Minibinder designs against a Tupanvirus ankyrin repeat protein

The target was an ankyrin repeat protein from Tupanvirus, possibly a single domain of it.

Target sequence: MEINRINKVIIDFSEIDNIINSDKDEANRFFLDLCRYGKNIKTIKYLVDAGIDPRQNDDQAFVNACLSGDFDVISYLVNHCGANVNAQNGKGIINVIGNLSKKSIKLLLENGAILSENIINEAIKNDDMASIEAFIEHGIDPYKIALIYWKYVSRFSCFDIEIMSFLIKNNVDLNQSLSLFLKK

Starting binder sequence: MNKEEFEAEAARMLSQFAAIDDLYDANDKLKEIHRFAMAHLAKNPQDEDAVNDVLLSGVSIWQAKLQ

Co-folded model of the target and the binder:
Amino acid sequence: MEINRINKVIIDFSEIDNIINSDKDEANRFFLDLCRYGKNIKTIKYLVDAGIDPRQNDDQAFVNACLSGDFDVISYLVNHCGANVNAQNGKGIINVIGNLSKKSIKLLLENGAILSENIINEAIKNDDMASIEAFIEHGIDPYKIALIYWKYVSRFSCFDIEIMSFLIKNNVDLNQSLSLFLKK
Amino acid sequence: MNKEEFEAEAARMLSQFAAIDDLYDANDKLKEIHRFAMAHLAKNPQDEDAVNDVLLSGVSIWQAKLQ
């Protein structure tokens, strides 16, 4: 299957039917590829209606859709297909980080995505202030975000104008938070 | 470098940092101070209190620049 075939496979359901009936593994690969690129919600729905398992391989389609940042595909897989937002040890929410899709992050959190320290640090590393804002709106204390920042950046990175300015904007006293981290 | 030498050099760097008006240049100076402090701590864990004081001063000055 050619790499630009996603754009060529627009809405030719007779060709899709032929693939499904003759080579189920090719149909599965095509479905997972569509979810990764996220453009063809109609074709994705057609494949599921035709019997492709949208939950196959520990919700790989959902994990792939999170790479695309296509909210409609992510929402379809979560809300209609019942995808586990914590599949593959939370790889889905990691994949959404950096895509500037605040509503995708909010969808995952509303459906029980677990916010580990590593996930919060991933958003910090990517300067993904939209995701961090969604974490705060979901109930994460901005001071916890500051403590995670001090833990990782003070040992492995340099101080960063973006995250420090963001924390101040969210009413974090940087001196107080660093003092708490250092137990001063 | 002993503790007194570290504290003296850090004070000089913090003074320079405080005088920088351009936020990108100030951020670069703060990064320099952070690396200097961490390098000292790695070789001199007994000086942790002095290193922490430098970090707190740097962050406090940075916060004042943004307000």

All structures and binding outcomes described here were computed, not measured.

The first design made the edit L56N in the binder's third helix. L56 had packed against target L178, S179 and L182, with its backbone hydrogen-bonded to target N175. With L56N in place, the binder was predicted to underperform the starting design, and the edit was dropped. No reliable bound structure emerged, but a small polar amide was probably a poor substitute for leucine against a largely hydrophobic surface.

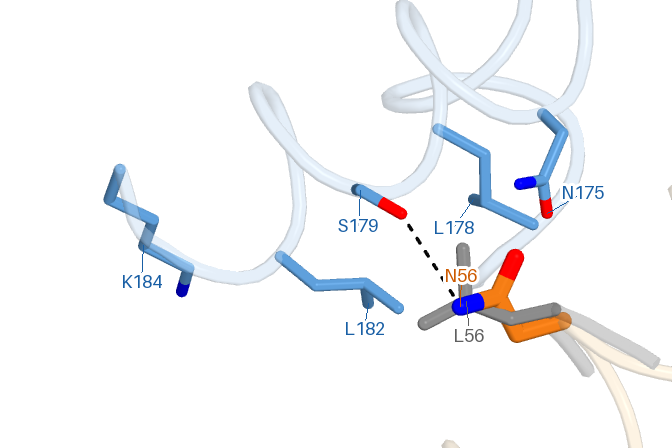
L56N near target N175, L178, S179 and L182, with the old side chain gray, the new one orange and the target's residues blue. Each close-up shows one of several predicted models, with close polar atoms joined by dashes; only those that persist from model to model count as bonds in the text.

The next design paired N27Y, in the second helix, with Q63K, in the third. N27 had touched target I161, while Q63 had hydrogen-bonded to target D173 and the L174 backbone. For predicted binding, the pair was severely detrimental and was discarded. The binder could not be placed with confidence, and neither edit could be blamed individually.

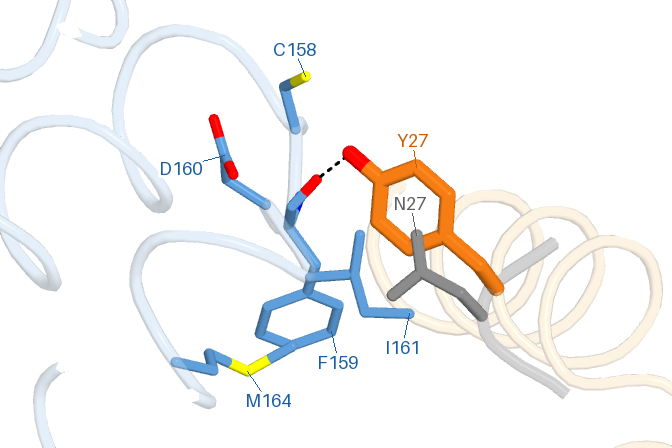
N27Y near target F159, D160, I161 and M164.

M38K changed a second-helix methionine that had only grazed target S154. After this edit, the binder showed a predicted gain in affinity, and it became the working design. K38 hydrogen-bonded to the S154 backbone, and binder S60 gained a hydrogen bond to target N175. Lysine likely helped by offering a backbone carbonyl the donor that methionine lacked.

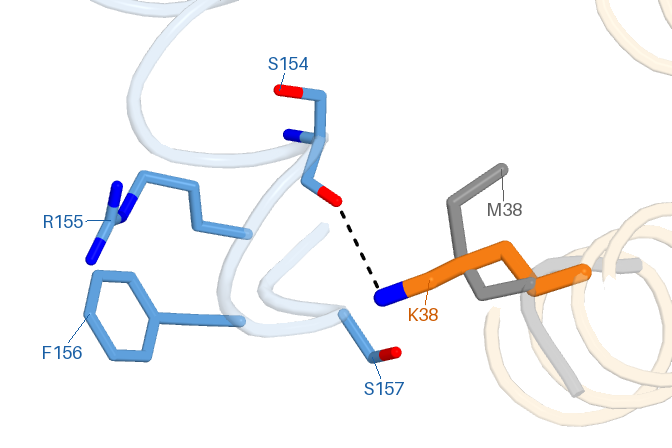
M38K near target S154, R155 and S157.

N27F replaced an asparagine that, in the working design, hydrogen-bonded to the target F159 backbone and rested against I161. The predicted result was poorer binding, so N27 stayed. The ring touched target F159, D160, I161 and M164, but the hydrogen bond disappeared. So did the contacts of binder K31 with target F159 and binder H34 with target V153, along with the S60 hydrogen bond. The bulky ring may have shifted the binder enough to loosen its fit elsewhere.

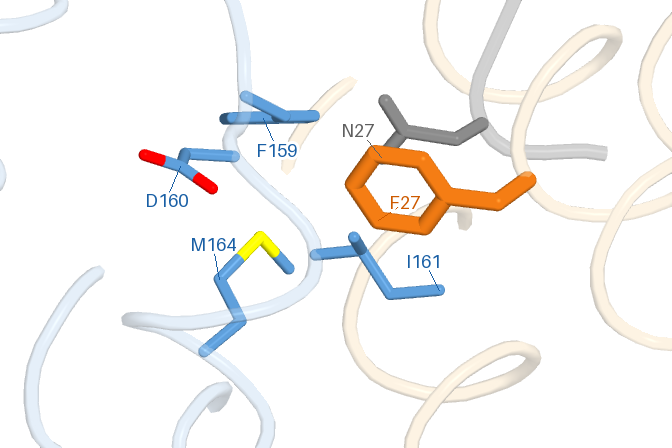
N27F near target F159, D160, I161 and M164.

L56M revisited the leucine lying against target L178, S179 and L182. In the model it appeared to impair binding, and it was not kept. M56 reached the same residues but lost the backbone hydrogen bond to target N175, as well as binder S60's bond to that residue. Other contacts shifted around binder N27, Q63 and L66. Hydrophobicity alone seemed insufficient here, and leucine's branched shape probably seated the helix better.

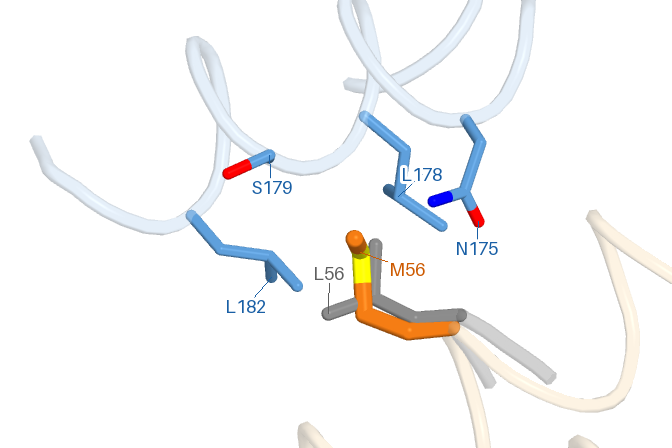
L56M near target N175, L178, S179 and L182.

Q63E put an acid in place of the glutamine that bonded to target D173 and the L174 backbone. The binder was predicted to outperform the working design and replaced it. E63 kept the L174 bond and packed against target I168 and L174, although its charge sat close to the like charge of D173. Elsewhere, binder H34 gained a hydrogen bond to the target F159 backbone, and K38 to the V153 and S157 backbones. These additions may have outweighed the repulsion.

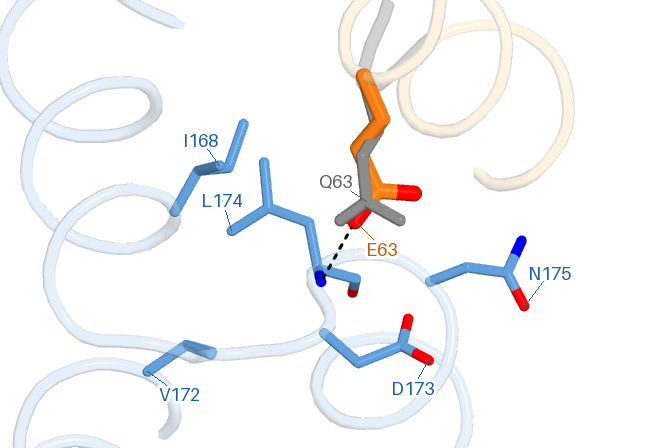
Q63E near target I168, D173, L174 and N175.

Another design combined R35Q and E63R. R35, in the second helix, had touched target C158, and E63 had lain against target I168 and L174, bonded to the latter's backbone. The pair was computed to be highly detrimental and was dropped. No dependable complex was obtained. Both designs with a positive residue at 63 had now fared very poorly despite the nearby D173, possibly because the backbone NH groups there suited an acceptor. Each carried a second edit, however, so the cause remained uncertain.

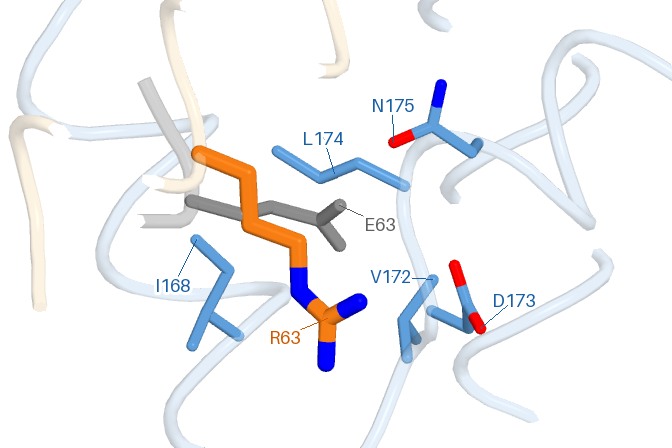
E63R near target I168, D173, L174 and N175.

K31G and W62M were made together. K31, in the second helix, had contacted target C158, F159 and D160, forming a salt bridge with D160. W62, in the third, had covered target I161 and M164. The binder showed a predicted gain in affinity, and both edits joined the working design. G31 only brushed target S157 and F159, and M62 retained M164 alone. Binder N27 exchanged a hydrogen bond to the target I161 backbone for one to the F159 backbone, while H34 switched its bond from F159 to S157. Smaller side chains may have let the target's loop settle more comfortably, though neither edit could be credited separately.

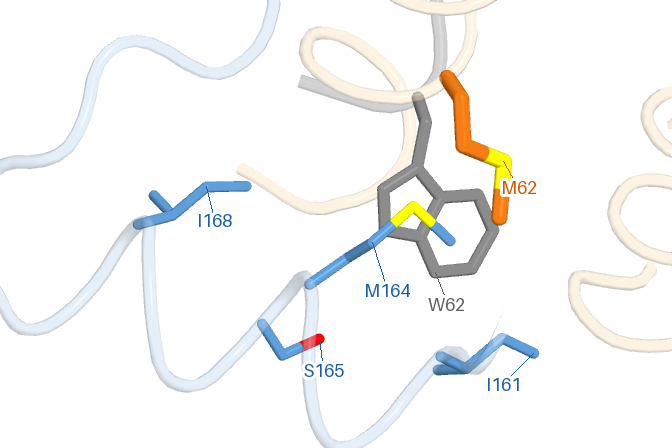
W62M near target I161, M164, S165 and I168.

L23M and N27M placed methionines in the second helix. L23 had scarcely reached target I161, while N27 had packed against target F159 and I161 and bonded to the F159 backbone. Predicted binding was essentially unaffected, and the working design stood. M23 remained marginal, and M27 touched F159, D160 and I161 without the hydrogen bond. Nonpolar packing may have made up for that loss.

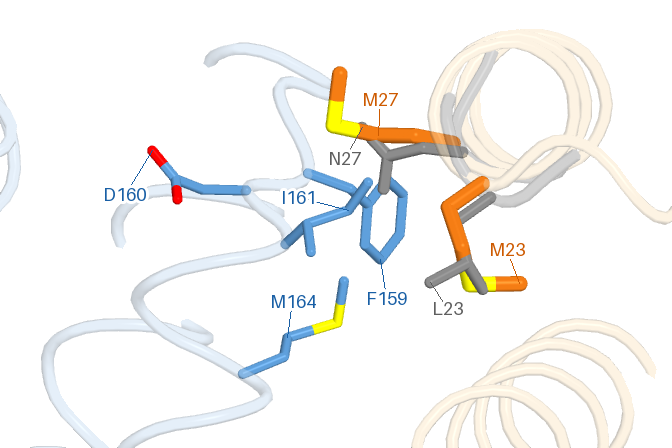
N27M and L23M, shown with target F159, D160, I161 and M164.

L30I altered a second-helix leucine resting against target F159. As modelled, it left binding about the same and was not adopted. I30 kept the contact, suggesting that either aliphatic shape could serve against the aromatic ring.

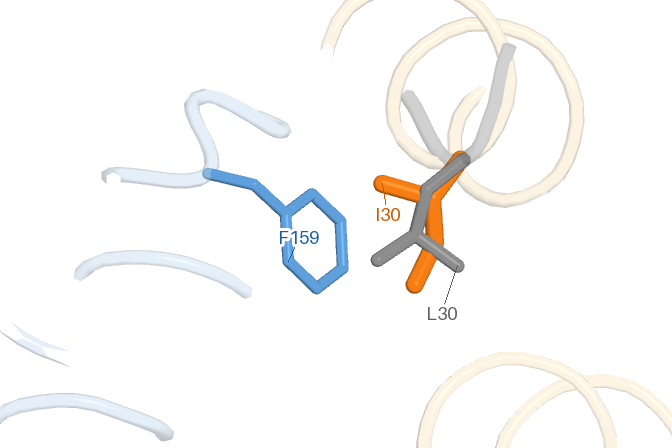
L30I near target F159.

N27V again removed the asparagine that bonded to the target F159 backbone and touched F159 and I161. With valine in place, the binder was predicted to match the working design, which was retained. V27 packed against both residues without a hydrogen bond. That bond therefore seemed dispensable, and phenylalanine's earlier penalty more likely reflected bulk, although it was tested in a different background.

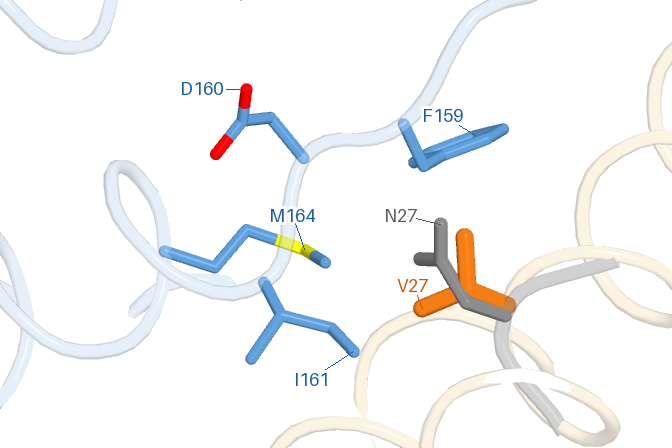
N27V near target F159, D160, I161 and M164.

G31T was then paired with E63D. G31 had lightly touched target S157 and F159. E63 had packed against target I168, D173 and L174 and bonded to the L174 and N175 backbones. For predicted binding the pair was neutral, and neither edit was kept. T31 stayed at the fringe, while D63 lost the N175 bond but held the one to L174, still close to D173. A shorter acceptor apparently sufficed, and glycine did not seem essential at 31.

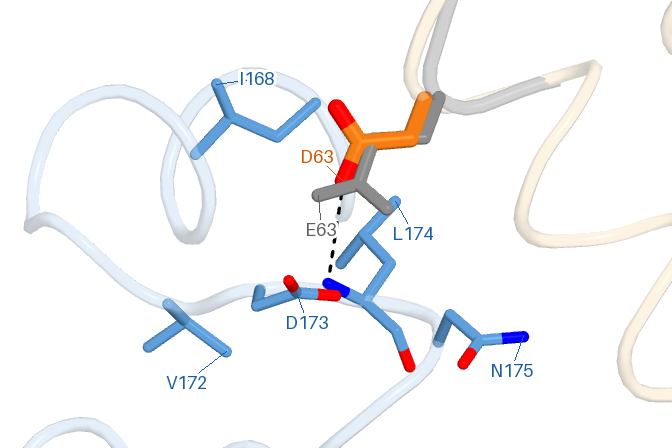
E63D near target I168, D173, L174 and N175.

R35K changed an arginine that by then rested against target S157. The binder showed roughly the same predicted affinity as the working design, so R35 stayed. K35 made the same contact, and binder H34 picked up target S154. The two long, basic side chains seemed interchangeable.

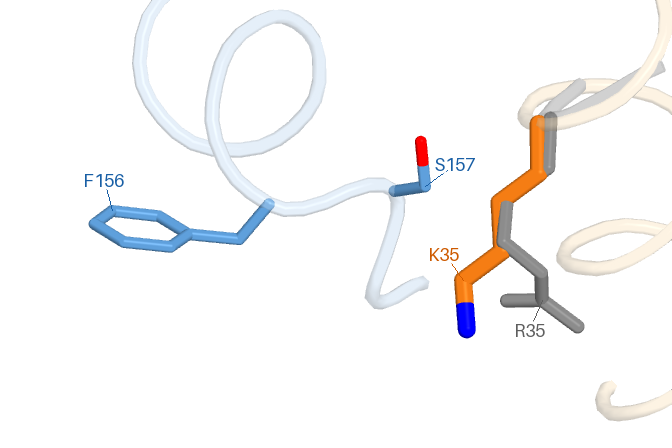
R35K near target F156 and S157.

L23I came with H34F, both in the second helix. L23 had skimmed target I161, and H34 had packed against target V153, S157 and F159 while hydrogen-bonding to S157. The prediction was little change in binding, and the pair was set aside. I23 made fuller contact with I161. F34 kept V153 and F159 but lost S157, whose backbone bonded to binder R35 instead. Preserved ring packing and the replacement bond may have offset the loss.

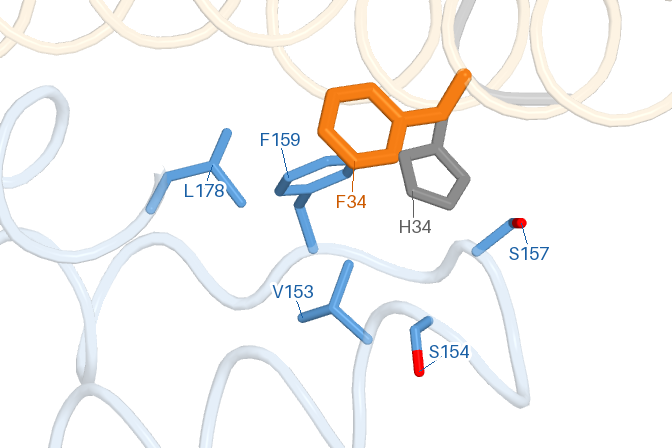
H34F near target V153, S154, S157 and F159.

K38M and E63Q restored two starting residues. K38 had bonded to the target S154 backbone, and E63 to the L174 and N175 backbones beside D173. In the model, the pair appeared to leave binding unaffected, and the working design was kept. M38 hardly reached S154, while Q63 bonded to D173 and the L174 backbone. The contacts did not clearly explain why undoing earlier gains cost so little, but those gains may have mattered less once K31G and W62M were present.

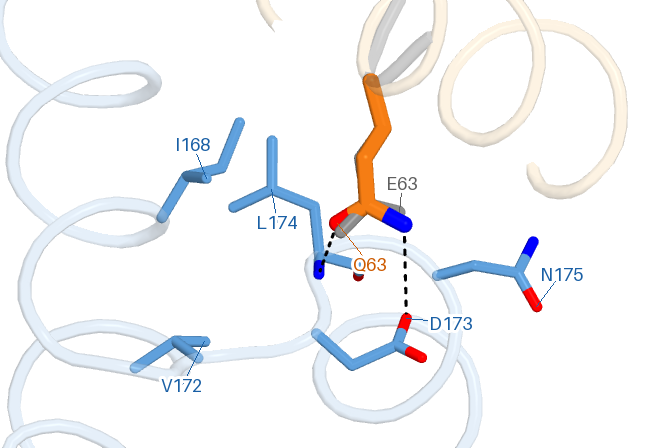
E63Q near target I168, D173, L174 and N175.

The best design overall carried K31G, M38K, W62M and Q63E. It was predicted to bind far better than the starting design, with a confidently modelled interface.

Final binder sequence: MNKEEFEAEAARMLSQFAAIDDLYDANDKLGEIHRFAKAHLAKNPQDEDAVNDVLLSGVSIMEAKLQ

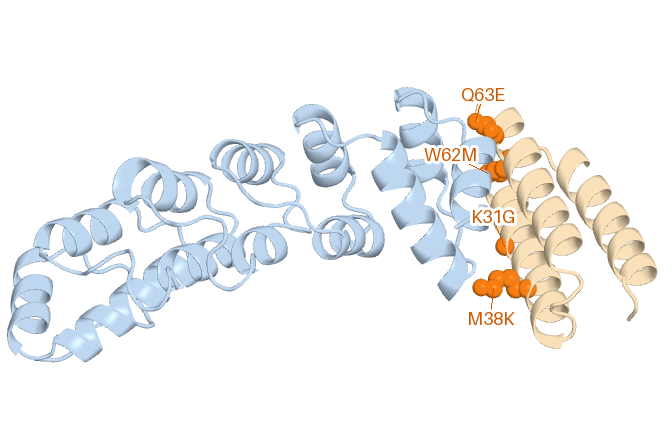
The final complex, with the target pale blue, the binder pale orange and the side chains that differ from the start as orange spheres.

The predictions favored a binder with nonpolar side chains along its third helix. Position 56 did best with leucine against target L178 and L182. Binder V59, against target W150, L174 and L178, and L66, against target M164 and I168, extended that surface but were never varied. Position 63 suited an acceptor for the target L174 backbone, with glutamate, aspartate and glutamine all workable. Methionine at 62 was favored together with glycine at 31, where threonine was also tolerated.

On the second helix, the predictions favored a non-aromatic residue at 27 and accepted leucine or isoleucine at 30 and either tested ring at 34, all around target F159. Arginine or lysine served at 35, and lysine at 38 offered a bond to the target S154 backbone, though its benefit depended on context. The predictions argued against asparagine or methionine at 56, aromatic bulk at 27 and, less certainly because those edits were never isolated, lysine or arginine at 63.